# Designing a minibinder for holo-[acyl-carrier-protein] synthase

The target is bacterial holo-[acyl-carrier-protein] synthase.

Target sequence: MIHGIGIDMVAVSRMRDNIDQYGNNFASKILNDHELKEYESVSSPAHYLAKHFAAKEALTKALGTGFRDGISLKNISIHHETSGQPRIVCDGKTREIMSSIGIVSCHLSLSDEKDYAYACVVLEKTHAAGH

Starting minibinder sequence: GSAEFAVARELLAELEGLGIIIFAREDDEEIVATIFLDDDEPDVTADIVREVLAEMVDEGYDVEAYEEEDHIAVIIRKR

The predicted pose of the binder on its target:
Amino acid sequence: MIHGIGIDMVAVSRMRDNIDQYGNNFASKILNDHELKEYESVSSPAHYLAKHFAAKEALTKALGTGFRDGISLKNISIHHETSGQPRIVCDGKTREIMSSIGIVSCHLSLSDEKDYAYACVVLEKTHAAGH
Amino acid sequence: GSAEFAVARELLAELEGLGIIIFAREDDEEIVATIFLDDDEPDVTADIVREVLAEMVDEGYDVEAYEEEDHIAVIIRKR
């Protein structure tokens, strides 16, 4: 059963401008430590940040919460499976909230082009027999 | 509309001018912003933000604010 869907679009120029102004202090607001290690070696830091921010925003839209009640950019991670497919991994309060509302699957699609990054998140929750 | 949020955008830009990092998005109904607290002096940042949010309320906006560990989550709507 679909709990929610979130979509977000992020301008790459917005990320580039903030990198230019704030340096790594900006990236550290979006990315947790695991993501920051990957960020150090990507070919386009601005596209990387735009995709990660768009994915995290799309998750909070699918949840219907925003970044509140302990849900933060730091306890949402974008990982890649061995196939290269991106997925969202949540910890801390975000994981607790998702578990408490019965979320069993989080589907992520990421795309980008020269000017924009796009993310779509679909959250599924359990069909309980007889409920 | 864009014109309805001109003062709110200006006030957020004042915070950015002080070096405060803000992620904001806007549609016809609201601005949703994540306003980051300073790593070293989070209470000073929070005080400045609260004063600016109070100014938004005085300008006629409906403002919801949620203070979190490292940021203030804000929703701004026109009344």
């Amino acid at each position: 059963m679909i709990h929610g869907i979130g979509i977000d679009m992020v301008a790459v120029s917005r990320m580039r401008d903030n990198i230019d102004q704030y340096g790594n202090n900006f990236a550290s607001k979006i990315l947790n430590d695991h993501e920051l290690k990957e960020y150090e070696s990507v070919s386009s830091p601005a596209h990387y940040l735009a995709k990660h921010f768009a994915a995290k925003e799309a998750l909070t839209k699918a949840l219907g919460t925003g970044f509140r009640d302990g849900i933060s950019l730091k306890n949402i991670s974008i990982h890649h499976e061995t196939s290269g497919q991106p997925r969202i991994v949540c910890d801390g309060k975000t994981r607790e909230i998702m578990s408490s509302i019965g979320i069993v699957s989080c589907h992520l699609s990421l795309s980008d082009e020269k000017d924009y990054a796009y993310a779509c998140v679909v959250l599924e929750k359990t069909h309980a027999a007889g409920h | 509309g864009s014109a309805e949020f001109a003062v709110a955008r200006e006030l957020l830009a004042e915070l950015e001018g002080l070096g405060i990092i803000i992620f904001a998005r806007e549609d016809d109904e609201e601005i949703v912003a994540t306003i980051f607290l300073d790593d070293d002096e989070p209470d000073v940042t929070a005080d400045i933000v609260r004063e600016v949010l109070a100014e938004m309320v005085d300008e006629g906006y409906d403002v919801e604010a949620y203070e979190e560990e490292d940021h203030i989550a804000v929703i701004i709507r026109k009344r």

All the structures and binding outcomes described here are computed predictions rather than measurements.

The first design makes two mutations in the binder, Glu68→Asp and His71→Asn. Glu68, in a loop, rests against the target's Arg68 and hydrogen-bonds to the backbone of its Asp69 and Gly70, while His71, on the fourth strand, bonds to the backbone of target Phe67. The variant is predicted to bind far worse, with no reliable placement on the target. The shorter side chains may not reach those backbone partners, though either mutation could be responsible. The starting design remains the running best.

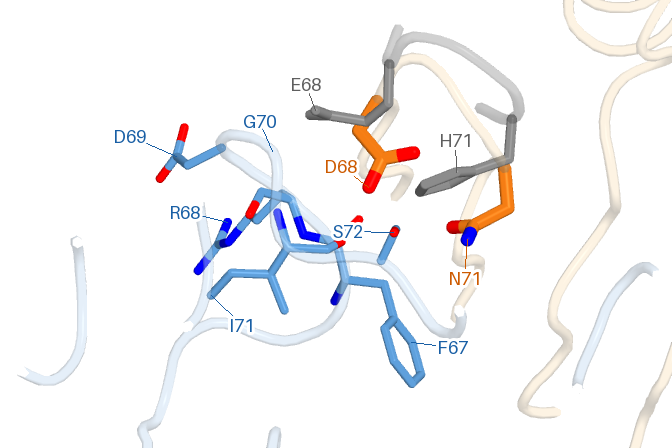
Glu68→Asp and His71→Asn beside target residues Phe67 to Ser72, with old side chains in gray, new ones in orange and target residues in blue. The close-ups each come from a single predicted structure, whose polar contacts are dashed; the text counts only contacts that most of the models share.

Phe36→Leu changes a ring on the binder's second strand that lies against the target's Lys29 and Leu73. Once leucine is in place, the modelled binder holds the target far more loosely. No convincing complex forms, which suggests that being hydrophobic is not enough here and that the ring's size or flat shape matters.

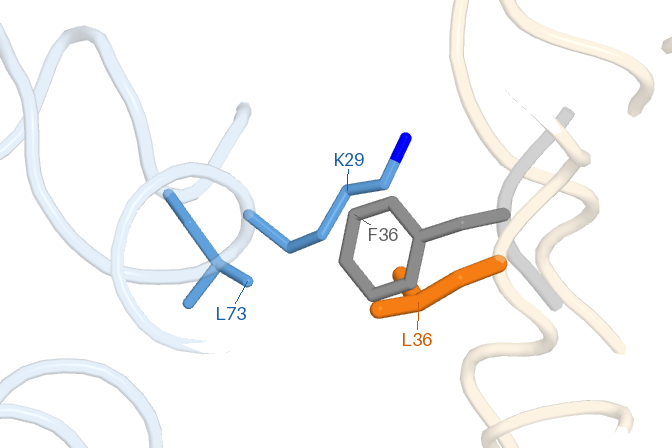
Phe36→Leu with the target's Lys29 and Leu73.

On the third strand, the binder's Tyr66 leans on target Arg68 and hydrogen-bonds to it. Consider Tyr66→Asp, which leaves predicted binding about the same. Asp66 still touches the arginine without the hydrogen bond, and the binder's Glu64 gains a salt bridge to that same residue. One polar interaction may be replacing another. The mutation is not kept.

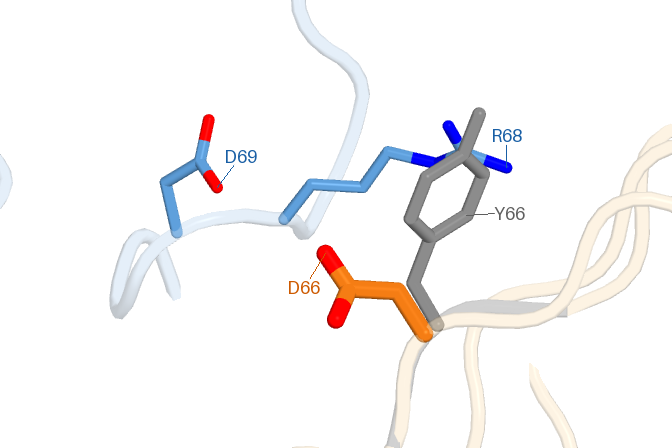
Tyr66→Asp with the target's Arg68 and Asp69.

The next design pairs Ile21→Leu with Phe36→Tyr. The binder's loop residue Ile21 nestles among the target's Tyr22, Asn25, Phe26 and Lys29, and Phe36 meets target Lys29 and Leu73. In this mutant, computed binding is greatly diminished, and the binder finds no dependable position. A differently branched side chain or an added hydroxyl could each upset close packing, but this design cannot separate the two.

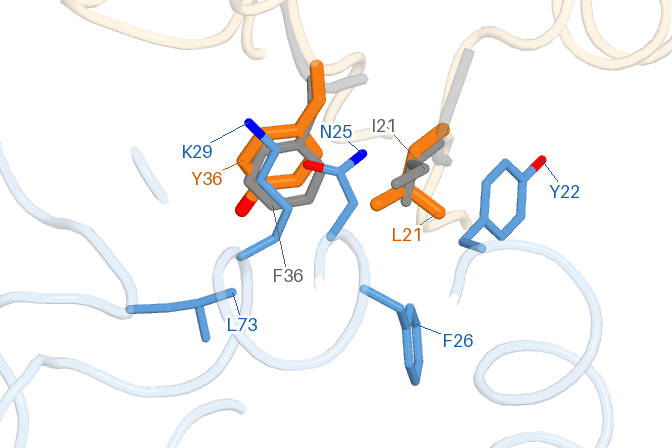
Ile21→Leu and Phe36→Tyr among the target's Tyr22, Asn25, Phe26, Lys29 and Leu73.

Ala24→Ser and Arg25→Asn alter the binder's first strand. Ala24 makes a backbone hydrogen bond to target Arg14, while Arg25 forms a salt bridge with target Glu57 and presses against the like-charged Lys61. The pair is predicted to be roughly affinity-preserving. Ser24 only grazes Arg14, Asn25 hydrogen-bonds to Glu57, and the binder's Phe23 picks up target Met15. Relief from charge repulsion may offset the lost salt bridge. Neither mutation is carried forward.

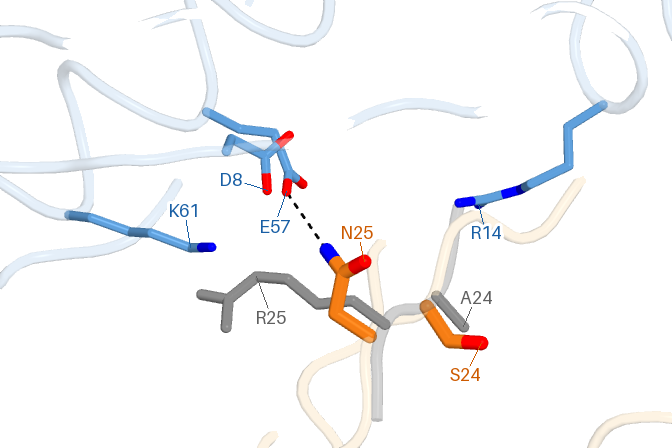
Ala24→Ser and Arg25→Asn near the target's Asp8, Arg14, Glu57 and Lys61.

Leu37→Met changes a binder loop residue that just brushes target Lys29, and Tyr66→Phe removes the hydroxyl from the tyrosine bonded to target Arg68. Together they are expected to leave binding much as it is. Met37 makes a backbone hydrogen bond to Lys29, and Phe66 stays against Arg68. The binder's Phe23 trades target Ile30 for Met15, while its Arg25 stops resting on target Lys61 and pairs with Asp8. Tyr66's hydrogen bond again looks dispensable, and the running best is unchanged.

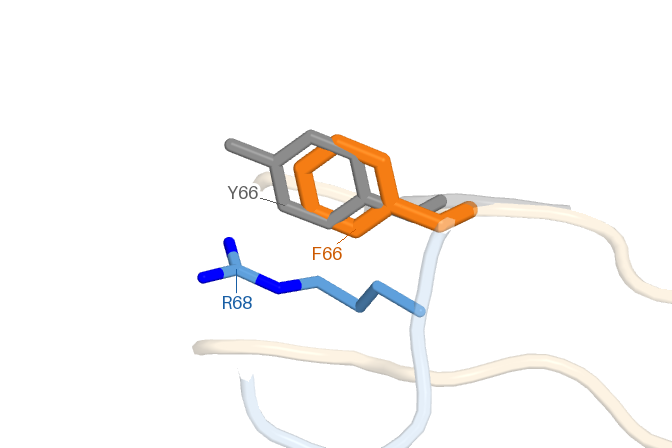
Tyr66→Phe beside the target's Arg68.

Phe36→Tyr now appears alone, on the ring that meets target Lys29 and Leu73. This variant is predicted to bind far worse and has no trustworthy bound structure. The hydroxyl may be crowded, or buried without a partner. Since leucine also does poorly, the site seems to want a ring that is entirely nonpolar. This mutation could also account for the earlier paired result, leaving the effect of Ile21→Leu unknown.

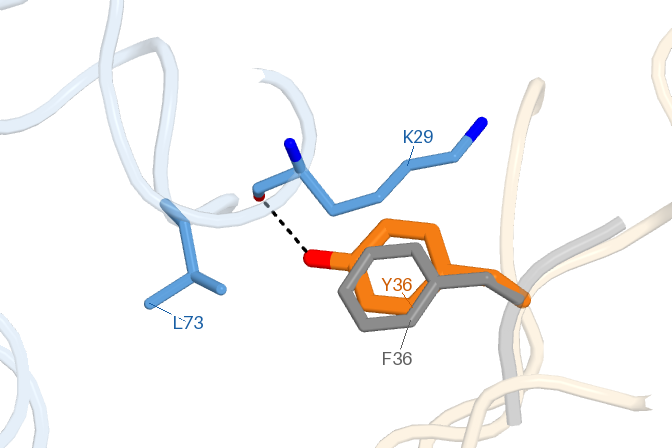
Phe36→Tyr with the target's Lys29 and Leu73.

His71→Leu replaces the fourth-strand histidine that hydrogen-bonds to the backbone of target Phe67. With this change in place, the binder is predicted to hold the target more tightly. Leu71 settles against target Leu73, and the whole binder shifts. Its Glu16 now hydrogen-bonds to target Tyr22, and its Ile22 backbone to target Asn18. Its Phe23 gains target Arg14 while leaving Ile30, and its Arg25 moves away from target Lys61. The benefit probably reflects both the new hydrophobic contact and this reseating. The design becomes the running best.

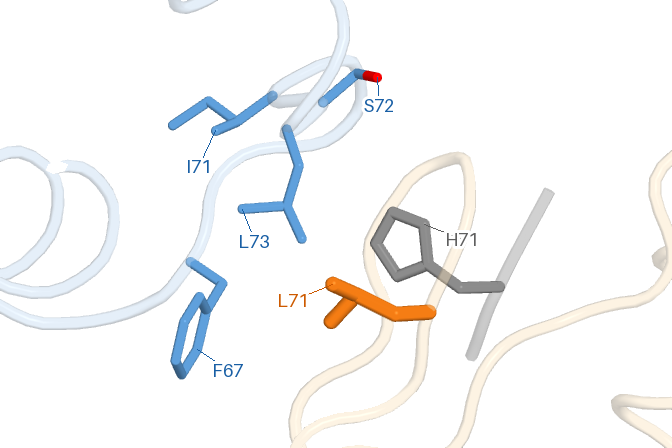
His71→Leu near the target's Phe67, Ile71, Ser72 and Leu73.

The binder's Thr34, on the second strand, makes only glancing contact with target Phe53 and Glu57. Consider Thr34→Val, which sharply worsens predicted binding and leaves no well-defined complex. Valine is almost the same size, with a methyl in place of the hydroxyl, so that hydroxyl may matter. The light contacts do not explain so large a loss.

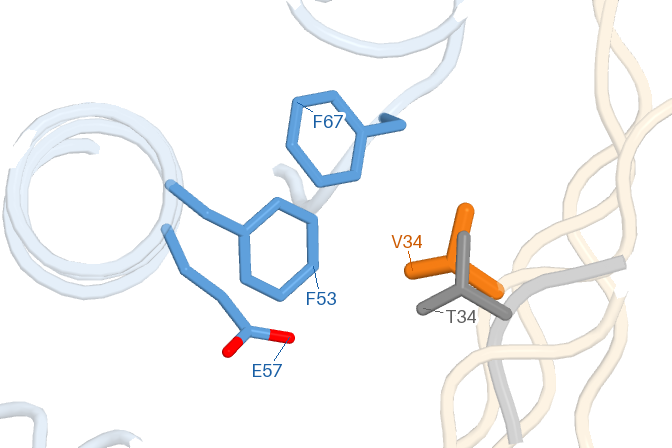
Thr34→Val near the target's Phe53, Glu57 and Phe67.

Phe23→Gly comes with Ala73→Glu. The binder's Phe23, on the first strand, sits among target Arg14, Met15, Phe26 and Phe53, whereas its Ala73, on the fourth, has no lasting contact with the target. The mutant's computed binding is severely diminished, with no settled position for the binder. Losing the ring plausibly empties a hydrophobic site, although a more flexible strand or the added charge could also contribute.

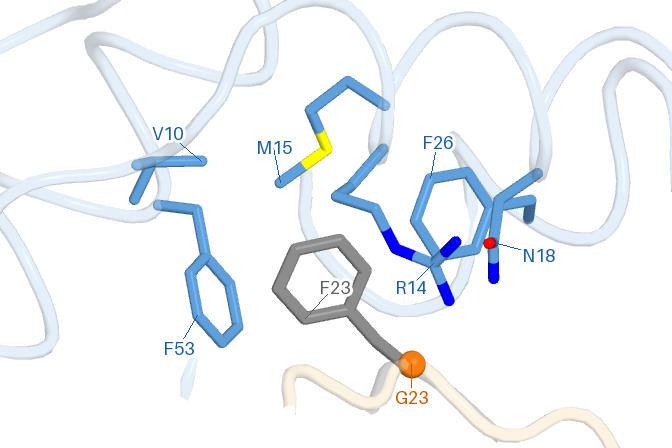
Phe23→Gly laid onto the earlier design's pose, among the target's Val10, Arg14, Met15, Asn18, Phe26 and Phe53.

Glu68→Phe returns to the binder loop, where the glutamate now touches target Phe67 and hydrogen-bonds to the backbone of target Arg68. The prediction classes this variant as affinity-enhancing. Phe68 lies against the target's Thr60, Arg68 and Ile71. Packing also spreads elsewhere, as the binder's Thr34, Phe36 and Tyr66 meet target Phe53, Ile30 and Thr65, respectively. A nonpolar side chain seems to suit this patch and may seat the neighboring strands more closely. Phe68 joins Leu71 in the running best.

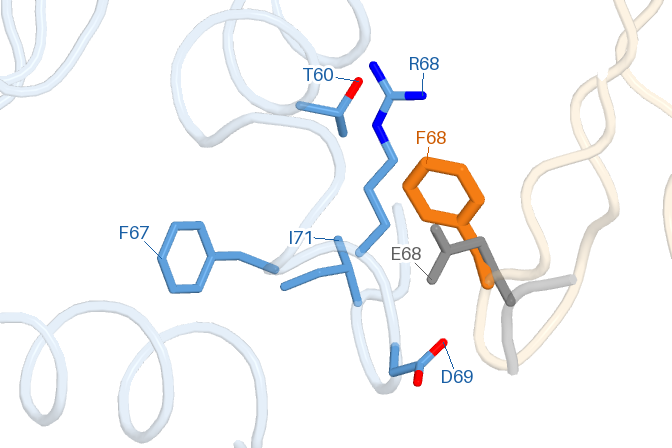
Glu68→Phe with the target's Thr60, Phe67, Arg68, Asp69 and Ile71.

Next come Val32→Glu and Phe68→Met. The binder's Val32, on the second strand, has no consistent target partner, and its Phe68 contacts target Thr60, Arg68 and Ile71. The pair is expected to improve binding. Glu32 forms a salt bridge with target Lys61, despite lying near the target's acidic Asp8 and Glu57. Met68 keeps Arg68 and Ile71, and the binder's Glu69 comes to rest on target Ser72. The gain could come from the salt bridge, from methionine's flexibility or from both. Both mutations enter the running best.

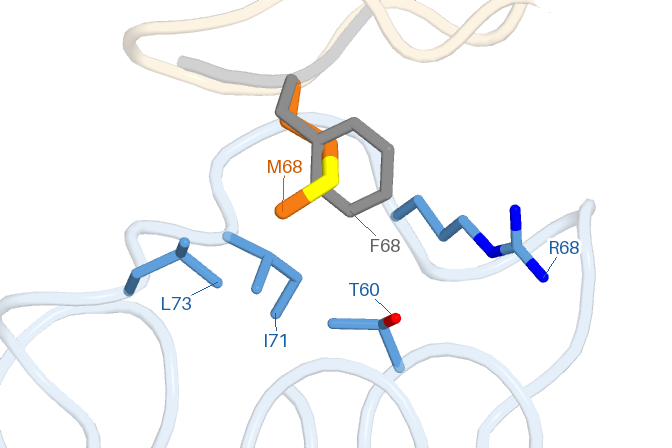
Phe68→Met with the target's Thr60, Arg68, Ile71 and Leu73.

Glu16→Phe and Asp39→Glu change two polar contacts. Glu16, on the binder's first helix, hydrogen-bonds to target Tyr22, and the loop residue Asp39 forms a salt bridge with target Lys29. This variant is predicted to bind worse. Phe16 rests on target Gln21 and Tyr22, Glu39 hardly engages Lys29, and the binder's Ile22 loses its backbone bond to target Asn18. The new packing apparently fails to repay the lost polar interactions, though neither mutation can be singled out.

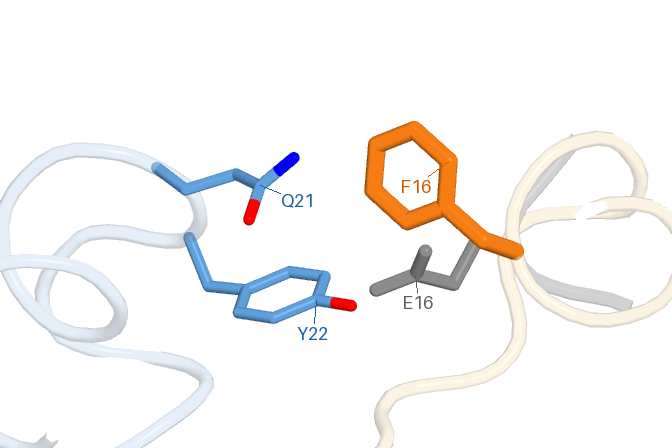
Glu16→Phe beside the target's Gln21 and Tyr22.

Phe23→Glu replaces a binder ring that is by now surrounded by target Val10, Arg14, Met15, Phe26 and Phe53. Once glutamate takes its place, the modelled binder holds on far more loosely, and no credible bound arrangement emerges. Even with an arginine nearby, putting a charge into this largely hydrophobic site is probably costly, as is giving up the ring's broad surface.

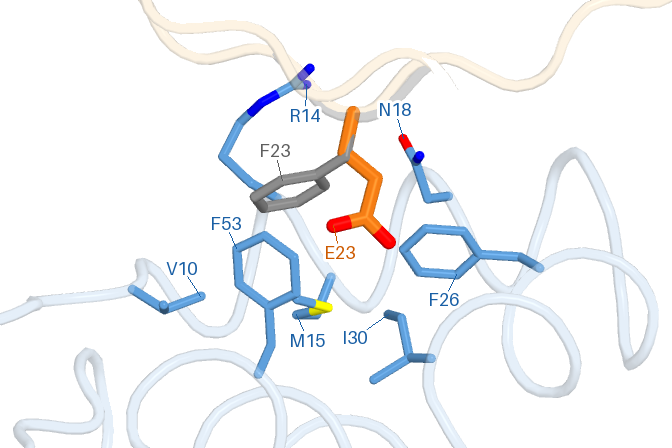
Phe23→Glu laid onto the earlier design's pose, among target residues including Val10, Arg14, Met15, Phe26 and Phe53.

At the same site, with the same neighbors, consider Phe23→Tyr, which worsens predicted binding, though less drastically. Tyr23 retains target Arg14, Met15, Phe26 and Phe53 but loses Val10. The ring likely preserves much of the fit, while its hydroxyl is hard to accommodate. The running best keeps phenylalanine.

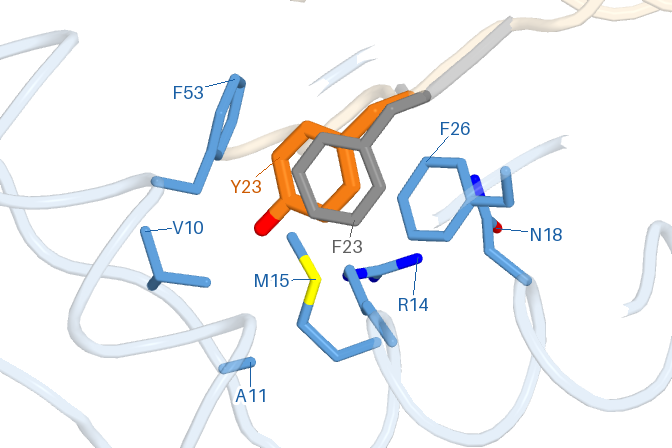
Phe23→Tyr among target residues including Val10, Arg14, Met15, Phe26 and Phe53.

Another design combines Glu16→Leu with Tyr66→Phe, changing the binder residues that respectively hydrogen-bond to target Tyr22 and lean on target Thr65. Computed binding is diminished in this mutant. Phe66 keeps Thr65, but Leu16 only skims Tyr22. The binder's Ile22 loses its bond to target Asn18, and its Phe23 loses target Val10. Both designs that replace Glu16 drop the Ile22 bond, hinting that the glutamate steadies this edge of the interface, although it is never changed alone.

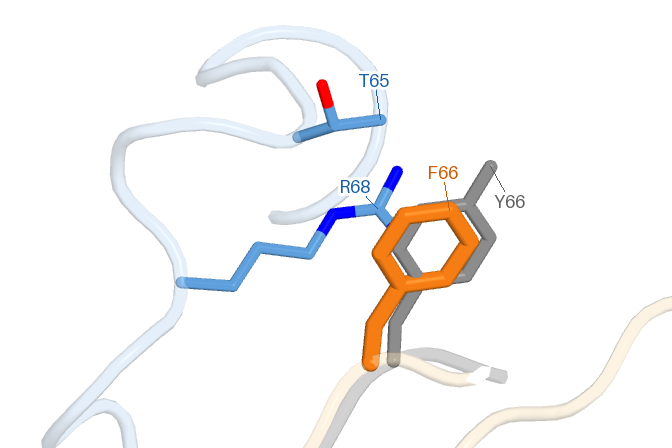
Tyr66→Phe with the target's Thr65 and Arg68.

Ile22→Pro alters the first-strand residue whose backbone bonds to target Asn18. The variant is predicted to be strongly affinity-lowering. Pro22 makes no persistent target contact, the binder's Ile21 slips off target Asn25 and Lys29, and its Ala24 loses the backbone bond to target Arg14. Proline lacks an amide hydrogen and restricts the backbone, so it probably distorts the strand and displaces its neighbors.

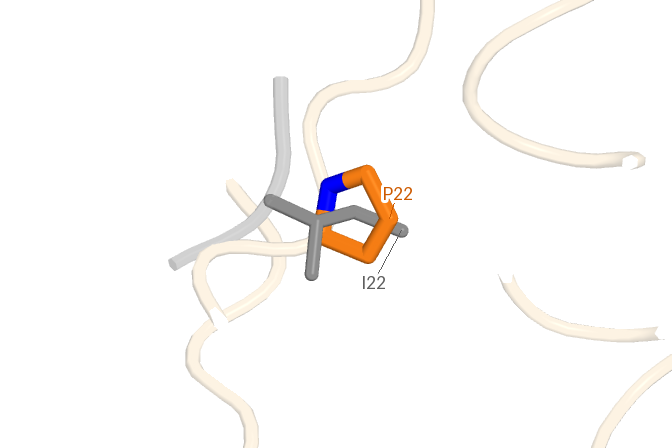
Ile22→Pro with the old binder laid onto the new pose and no target residue near enough to draw.

Met68→Ile puts a branched side chain at the binder loop position that touches target Arg68 and Ile71. It is expected to weaken binding. Ile68 keeps both partners and adds target Leu73. The binder's Glu69 and Asp70 gain contacts with target Ile71 and the Leu73 backbone, while its Tyr66 moves from target Thr65 to Arg68. These contacts do not explain the loss, though branching close to the backbone may strain the loop.

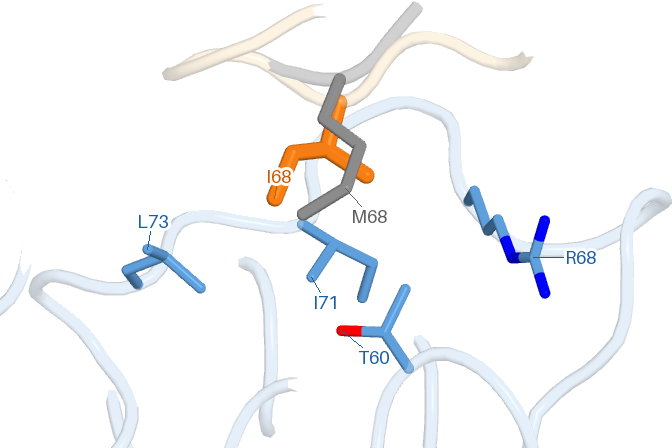
Met68→Ile with the target's Thr60, Arg68, Ile71 and Leu73.

The best design overall carries Val32→Glu, Glu68→Met and His71→Leu. It is predicted to bind far better than the starting design, with a confidently modelled interface.

Final sequence: GSAEFAVARELLAELEGLGIIIFAREDDEEIEATIFLDDDEPDVTADIVREVLAEMVDEGYDVEAYEMEDLIAVIIRKR

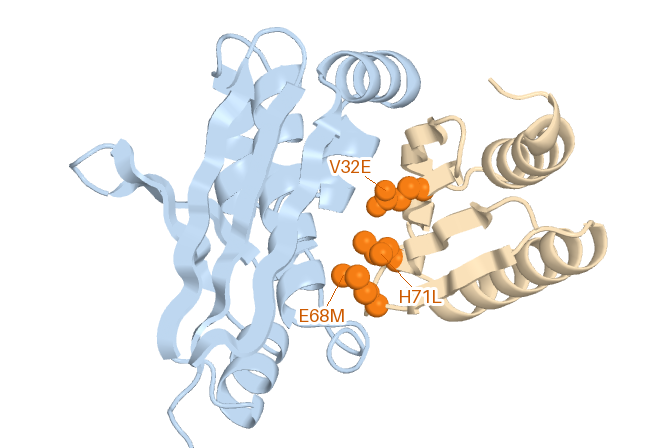
The whole final complex, with the target in pale blue, the binder in pale orange and the side chains that differ from the start as orange spheres.

Against this target, the predictions favor a binder anchored by phenylalanines at positions 23 and 36. Phe23 fills the site formed by the target's Val10, Arg14, Met15, Phe26 and Phe53, and Phe36 covers target Lys29 and Ile30, while the binder's Ile21 lies along the target helix from Tyr22 to Lys29. They also favor nonpolar side chains facing the target's stretch from Arg68 to Leu73: leucine at binder position 71, and methionine or phenylalanine at 68.

Around that core, the favored design has a first strand whose backbone can hydrogen-bond to target Asn18 and Arg14. Its Glu16 bonds to target Tyr22, and its Arg25, Glu32 and Asp39 pair with target Asp8, Lys61 and Lys29, respectively, though the separate worth of these contacts is untested. Binder positions 24, 25, 37 and 66 appear more forgiving, at least in the starting pose.

The predictions argue against shrinking either anchoring ring or adding a hydroxyl to it, and against glutamate at 23, proline at 22, valine at 34 and isoleucine at 68. Several of those swaps look conservative, but this target appears to care about a side chain's exact shape as well as its chemistry.